# Mutations in a minibinder designed against a Planctomycetia GlcNAc-PI de-N-acetylase

Target sequence: MNVLQFANVRSVLCLGAHPDDIEIGCGATLETVFPKDTEMRWVVFSGNEVRRHEAVASADCWLNDFPSSSLAMHDFEDGCFPACWRSIKRVFAELSLEYNPDVIFTHYLHDRHQDHRVLAELTWQAFRNHTILEYEIPKFEGDLGHPNVHIPIDPKRMKSKVDRLLQFHHSQASKHWFDREAFLANARLRGIECDTRYAESFHARKLVIQ

Starting minibinder (77 residues): MGVEANVSVELRGRRVTVFASIDENGRATFAVESRSPDGYLSTLIVRRNLPSRSFGVEDEEIVEIARRALEEARARR

Predicted structure:
């Protein structure tokens, strides 16, 4: 099988509407395909005091092996990003002026959660000449699509991802979809699509290959 | 226990609070809080050796402010 690989990736930007989105969507991918000297920048756009502390602890763990890393958090209101469009757009304008990332991870454009769609739309508006990968969040809306980029994830790394999600985001433990079986099942089904045990999968709408 | 410091300054029209710490192993962490013109609170946490710009302030300015504050705090011990 001829597989495509990331070449010369030095900077990665990850965008998440809520605490846990980045880790769920692409956390294992970041540890699998990028060298440890890659610059890793996470931006999380919401979180109350409890969820903010969880996100900080989680990012500290996930980014520990990336000595060039940052987490930015904003306090936009969960569930209300469309009402905050102008202010969120200003954050995207600053990001696009300050950073030229090689790869950007963002939400799926057709995600049924309005906050996810705001971020996905603003990502495409602000970053015009970049590789953008859209991750999906399994949730009760049942809005998983048909991703076309698959990153095989080693079983030990997949276990570590799920353990960390449950460990750091414990305020989410009562939610039916936030559990070990759901996360493993999603990754297992994506693994079948690329002939491996587990995968994280993405939508790529524009790829430039040389 | 390591050394901790914080300082509030006005940079480019924003009130910025920089928190800095050095742990017992000499590792530095910098945290920056600011309020945007729209009133939203933003927090940036930078692990060392990452140049970044947030809230209209360059990392080099933040790092220098934090470094001086940590040196002053260390001198008092």
């Amino acid at each position: 099988m001829n597989v495509l690989q990331f070449a010369n990736v030095r900077s990665v930007l990850c965008l998440g509407a809520h605490p846990d989105d980045i880790e769920i969507g692409c956390g294992a991918t970041l540890e699998t395909v990028f060298p440890k000297d890659t610059e890793m920048r996470w931006v999380v756009f919401s979180g109350n005091e409890v969820r903010r502390h969880e996100a900080v602890a989680s990012a500290d763990c996930w980014l520990n092996d990336f000595p060039s890393s940052s987490l930015a958090m904003h306090d936009f209101e969960d569930g209300c990003f469309p009402a905050c469009w102008r202010s969120i757009k200003r954050v995207f304008a600053e990001l696009s002026l300050e950073y030229n990332p090689d790869v950007i991870f963002t939400h799926y454009l057709h995600d049924r959660h309005q906050d996810h769609r705001v971020l996905a739309e603003l990502t495409w508006q602000a970053f015009r000449n970049h590789t953008i990968l859209e991750y999906e969040i399994p949730k009760f809306e049942g809005d998983l699509g048909h991703p076309n980029v698959h990153i095989p994830i080693d079983p030990k790394r997949m276990k570590s991802k799920v353990d960390r999600l449950l460990q750091f985001h414990h305020s989410q433990a009562s939610k039916h979809w936030f559990d070990r079986e759901a996360f493993l099942a999603n990754a297992r089904l994506r693994g079948i699509e690329c002939d491996t045990r587990y995968a994280e999968s993405f939508h790529a709408r524009k790829l430039v290959i040389q | 226990m390591g050394v901790e410091a914080n300082v509030s300054v006005e940079l480019r029209g924003r009130r910025v609070t920089v928190f800095a710490s050095i742990d017992e192993n000499g590792r530095a962490t910098f945290a920056v809080e600011s309020r945007s013109p729209d009133g939203y609170l933003s927090t940036l946490i930078v692990r060392r050796n990452l140049p970044s710009r947030s809230f209209g302030v360059e990392d080099e300015e933040i790092v220098e402010i934090a470094r001086r504050a940590l040196e002053e705090a260390r001198a008092r011990r």

The binder's fourth strand initially paired with the target backbone at Ser69, Leu71, Met73 and Asp75. Its side chains reached the target's Val56 and Asp60, on a neighbouring helix, and Phe76, in a loop. All structures were modelled, so every binding effect below is a prediction rather than a measurement.

## Variant 1: Y40R, I65E, A73F

With Y40R, I65E and A73F, predicted affinity rose, and the variant became the parent sequence. In a shifted pose, binder Phe73 packed against the target's Glu39, Arg41 and Ser70, where alanine had made no steady contact. Binder Arg40 kept tyrosine's packing on target Phe76 but lost Ser87, while binder Glu65 stayed clear. The added aromatic surface plausibly helped, although it was not tested alone.

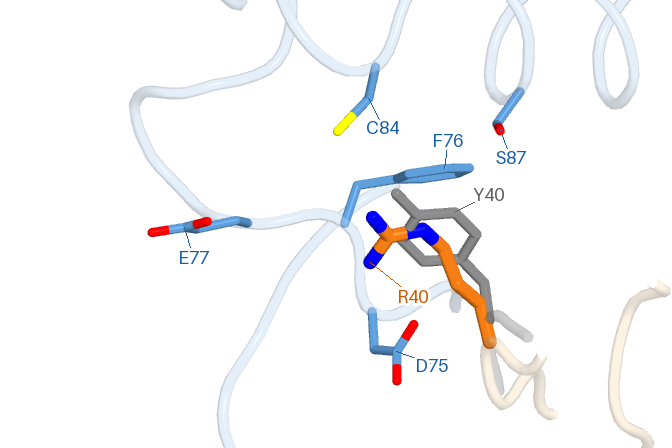
Y40R near target Phe76 and Ser87, with the old side chain gray, the new one orange and target residues blue. These views use one predicted model apiece and draw its polar contacts as dashes; some don't hold up in repeat predictions, and the text doesn't count them.

## Variant 2: R12H, F73K

R12H and F73K underperformed severely in silico. No reliable pose emerged. In the parent, binder Arg12 had formed a salt bridge with target Glu98, which mostly neutral histidine would struggle to keep. Binder Lys73 would also replace a packing ring with a positive charge near target Arg41.

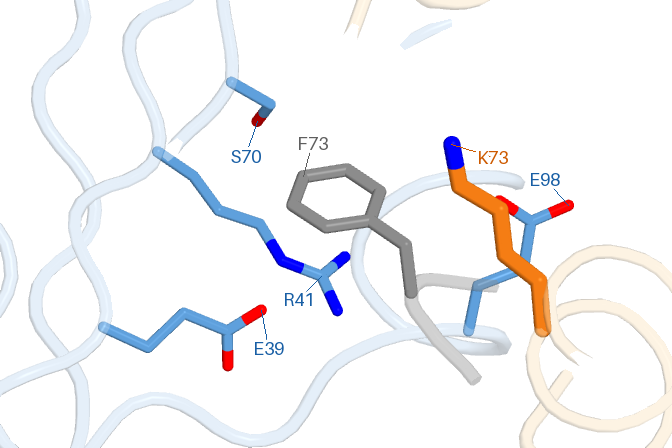
F73K, laid onto the parent's pose, with target Glu39, Arg41 and Ser70.

## Variant 3: I45V, R47A, R74E

Combining I45V, R47A and R74E made predicted affinity fall sharply. Placement of the binder became uncertain. The mutations removed the arginines that had paired with target Asp60 and Glu98, and shortened the side chain resting on target Val56. Losing both salt bridges was a likely contributor.

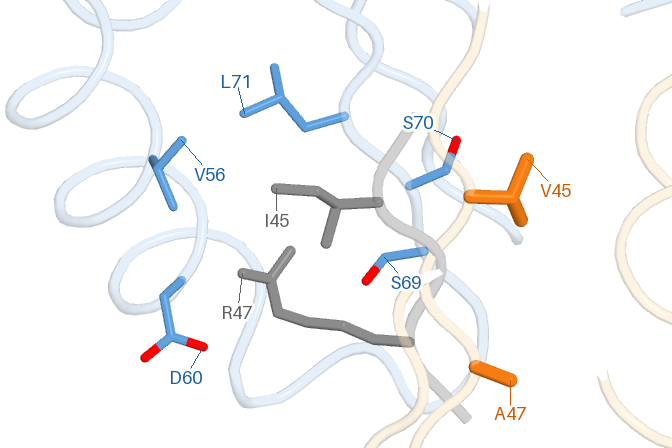
I45V and R47A, laid onto the parent's pose, with target Val56 and Asp60.

## Variant 4: R40A, L44I, R76Q

After R40A, L44I and R76Q, the modelled interface deteriorated greatly. The complex could not be modelled confidently. Alanine probably could not replace binder Arg40 against target Phe76, and β-branched isoleucine may have fitted target Ala72 differently from leucine. Binder Arg76 had only grazed the target.

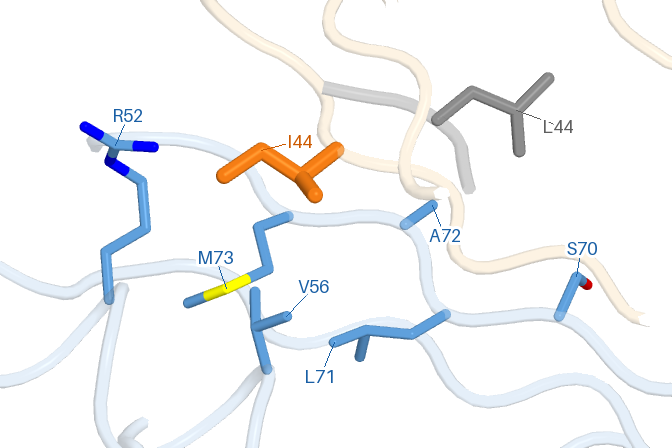
L44I near target Ser70, Leu71 and Ala72.

## Variant 5: D23S, S42T, V46L

D23S, S42T and V46L made the modelled interaction stronger and were carried forward. Binder Thr42 both packed on and hydrogen-bonded to target His74, where the parent's serine had only packed. Threonine suits strands and offers a methyl beside its hydroxyl, which may explain the gain. Binder Ser23 remained out of contact and Leu46 marginal, while binder Asn49 gained a backbone hydrogen bond with target Pro67.

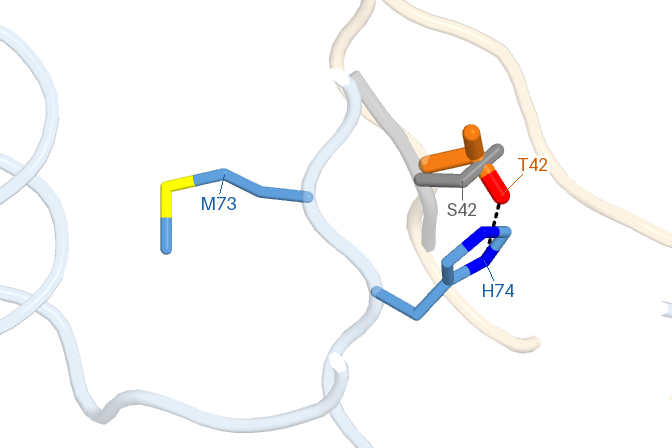
S42T beside target Met73 and His74.

## Variant 6: R40Q, T42S, N49P

For R40Q, T42S and N49P, predicted affinity fell steeply. Binder Gln40 still packed on target Phe76, but binder Ser42 retained only the hydrogen bond to target His74. Binder Pro49 lost the backbone bond with target Pro67. Because proline lacks an amide hydrogen, it may have disrupted pairing at the strand's end.

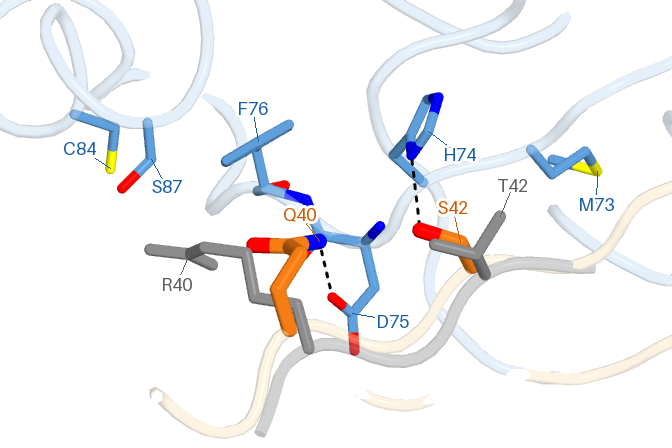
R40Q and T42S with target His74 and Phe76.

## Variant 7: R27L, R40V, L46N

The R27L, R40V and L46N variant greatly underperformed its parent in silico. Its pose was unresolved. Binder Arg27 had hydrogen-bonded to the backbone of target Leu63 and Phe66, which a leucine side chain cannot do. Valine also offered less reach toward target Phe76, and asparagine generally favors strands less than leucine does.

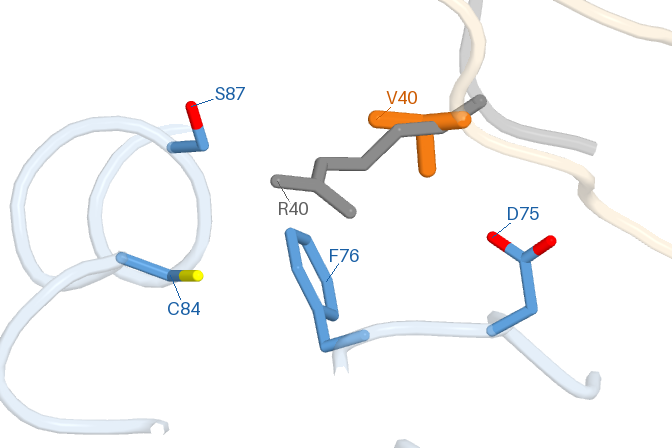
R40V near target Asp75 and Phe76.

## Variant 8: R27Q, R40E, L44D

With R27Q, R40E and L44D, the modelled interaction got much weaker. No dependable binding arrangement was found. Glutamine can donate hydrogen bonds but may have been too short to replace binder Arg27. The other mutations put acids on the pairing strand, one near target Asp75, where repulsion was possible.

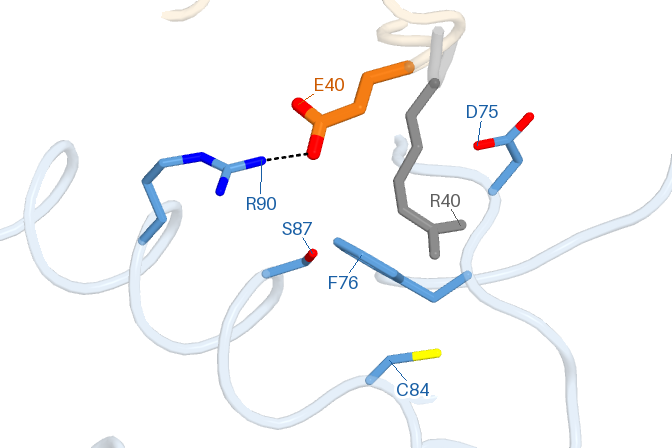
R40E with target Asp75, Phe76 and Arg90.

## Variant 9: L44M, R47Y, R48H

L44M, R47Y and R48H caused a large fall in predicted affinity. The binder adopted a different pose, apparently slipping along the strand by one residue. Its Met44 now paired with target Met73, and its His48 took over Arg47's backbone bond to target Ser69. Binder Tyr47 lay on target Ser70, and the salt bridge to target Asp60 was gone.

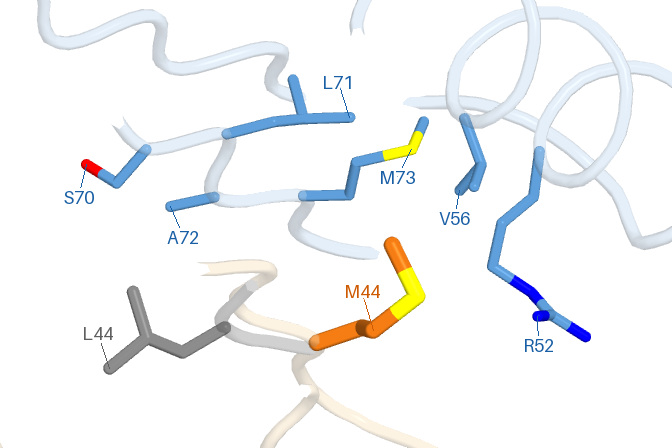
L44M among target Arg52, Val56 and Met73.

## Variant 10: D38E, F73Y

The modelled interface improved with D38E and F73Y, which both entered the parent sequence. Binder Glu38, one methylene longer than aspartate, exchanged a hydrogen bond to target Ser87 for a salt bridge with target Arg90. Binder Tyr73 preserved the packing on target Arg41 and Ser70 and the backbone bond to Arg41. The charge pair offered the more visible explanation, but either mutation could have contributed.

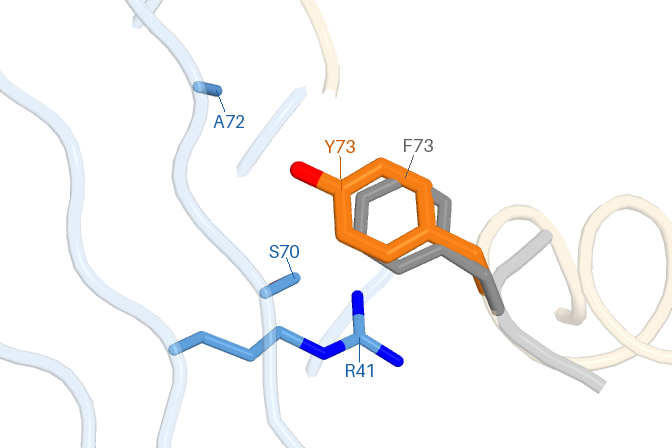
F73Y against target Arg41 and Ser70.

## Variant 11: N25Y, Y73F

N25Y and Y73F together lowered predicted affinity. Binder position 25 made no steady contact with either side chain, Phe73 kept tyrosine's contacts, and binder Arg40 even gained a salt bridge with target Asp75. The contacts did not explain the decline.

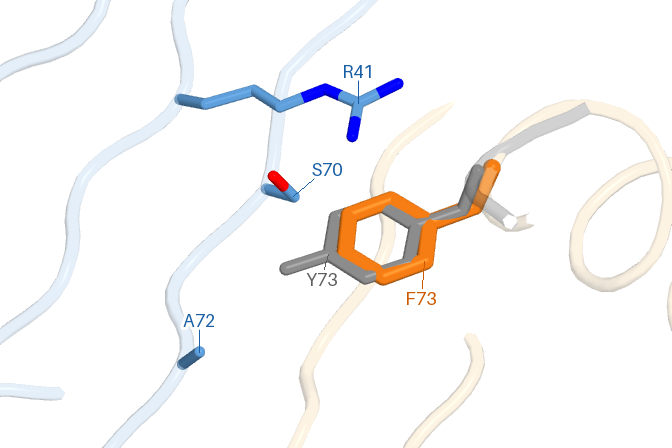
Y73F with target Arg41, Ser70 and Ala72.

## Variant 12: R68E, R74A

The pair R68E and R74A underperformed in silico. Binder position 68 had no steady target contact, and Ala74 lost only a glancing approach to target Glu98. Making the helix more negative may have reduced longer-range attraction to that acid.

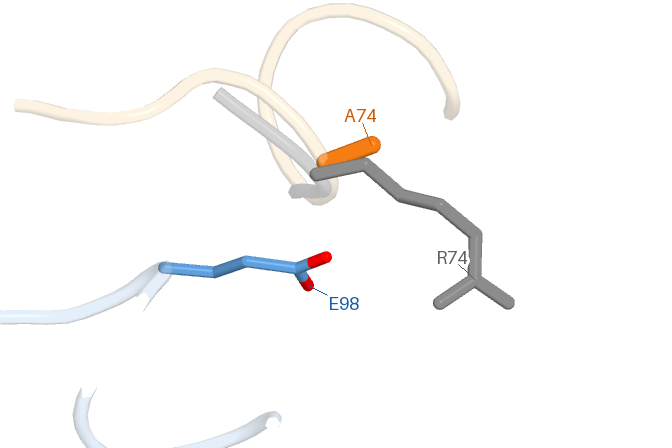
R74A near target Glu98.

## Variant 13: I45V, Y73F

The modelled interaction got weaker with I45V and Y73F. Binder Val45 still packed on target Val56 and paired with target Leu71, and binder Phe73 kept the same partners. The missing methyl or hydroxyl may have loosened the fit, but the contacts showed no difference.

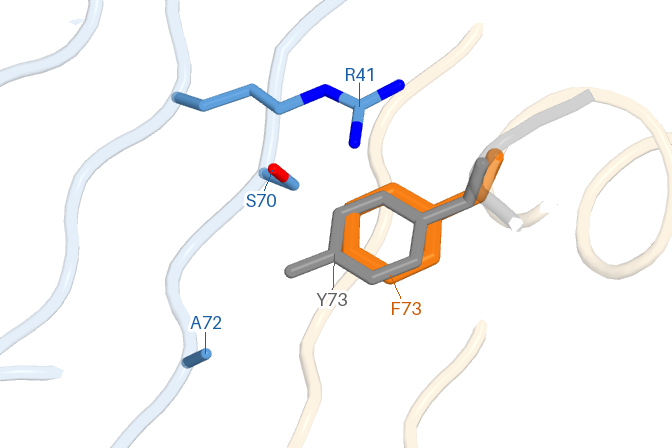
Y73F beside target Arg41 and Ser70.

## Variant 14: E38W, I45F

E38W and I45F made the modelled interface deteriorate markedly. Binder Trp38 merely brushed target Arg90, forfeiting the salt bridge. Binder Phe45 packed on target Val56 and Leu71, while binder Arg27 lost its bonds to the backbone of target Leu63 and Phe66. Salt bridges gained elsewhere did not compensate, and the larger ring may have wedged the surfaces apart.

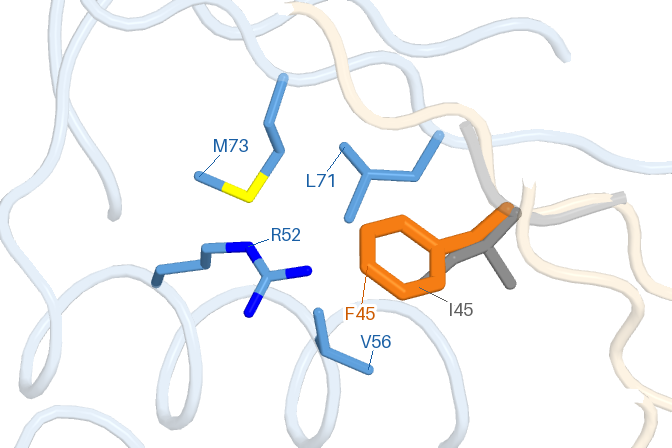
I45F between target Val56 and Leu71.

## Variant 15: R47Y, R48A

On introducing R47Y and R48A, predicted affinity fell dramatically. The binder had no convincing placement. Tyrosine could not reproduce binder Arg47's salt bridge with target Asp60, nor alanine the hydrogen bond from binder Arg48 to the backbone of target Ser69. Both losses probably loosened this end of the strand.

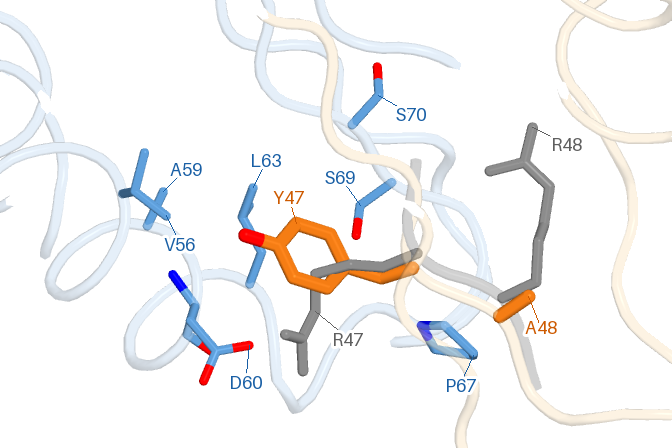
R47Y and R48A near target Asp60 and Ser69.

## Variant 16: N25Y, E58D, Y73F

N25Y, E58D and Y73F gave a weaker modelled interaction. Binder positions 25 and 58 had no steady contacts, and Phe73 retained target Arg41 and Ser70. This further decline with Y73F suggested a benefit from the hydroxyl, although the mutation was never isolated.

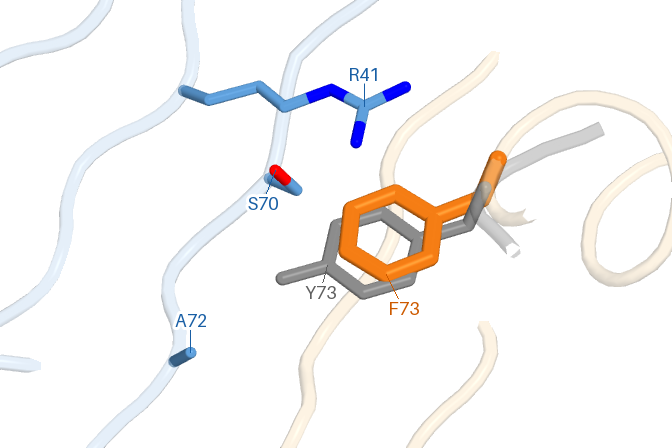
Y73F facing target Arg41, Ser70 and Ala72.

## Variant 17: V3R, R47E, Y73H

With V3R, R47E and Y73H, predicted affinity fell. Binder Glu47 kept its backbone bond with target Ser69 but replaced attraction to target Asp60 with likely repulsion. Binder His73 added a hydrogen bond to target Arg41 yet lost packing on target Ser70. Binder Arg3 stayed away from the interface.

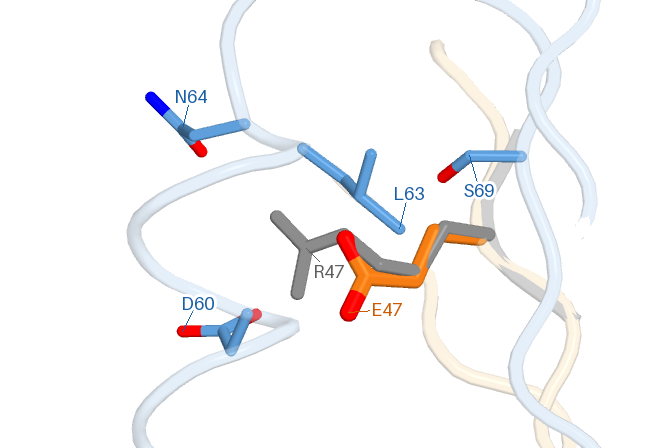
R47E with target Asp60 and Ser69.

## Final design

Variant 10 was the best overall and far outperformed the starting design in silico, with a confidently modelled interface. It carried D23S, D38E, Y40R, S42T, V46L, I65E and A73Y.

Final sequence: MGVEANVSVELRGRRVTVFASISENGRATFAVESRSPEGRLTTLILRRNLPSRSFGVEDEEIVEEARRALEEYRARR

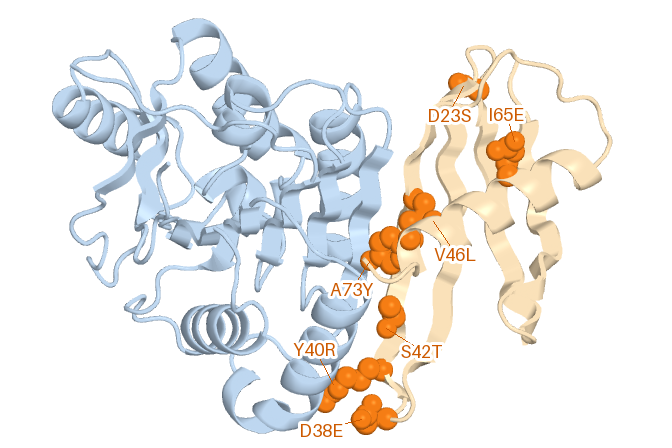
The final complex, with the target pale blue, the binder pale orange and side chains that differ from the start as orange spheres.

## What the predictions favored

The predictions favored a binder strand paired in register along the target's Pro67 to Asp75, with backbone bonds from binder Leu41, Thr43, Ile45, Arg47 and Asn49. Along it, they preferred a medium-sized aliphatic residue at 45 against target Val56, a long side chain at 40 over target Phe76, and possibly threonine at 42 beside target His74.

Polar anchors flanked this pairing: binder Arg47 with target Asp60, binder Glu38 with target Arg90, and binder Arg27 and Arg48 with the target backbone. An aromatic residue at binder position 73, apparently best as tyrosine, covered target Arg41 and Ser70.

Variants fared worse when they removed these anchors, placed acids near target Asp60 or Asp75, put proline in the strand, resized binder Ile45 or put lysine at position 73. Since every variant combined mutations, these single-position preferences remained inferences.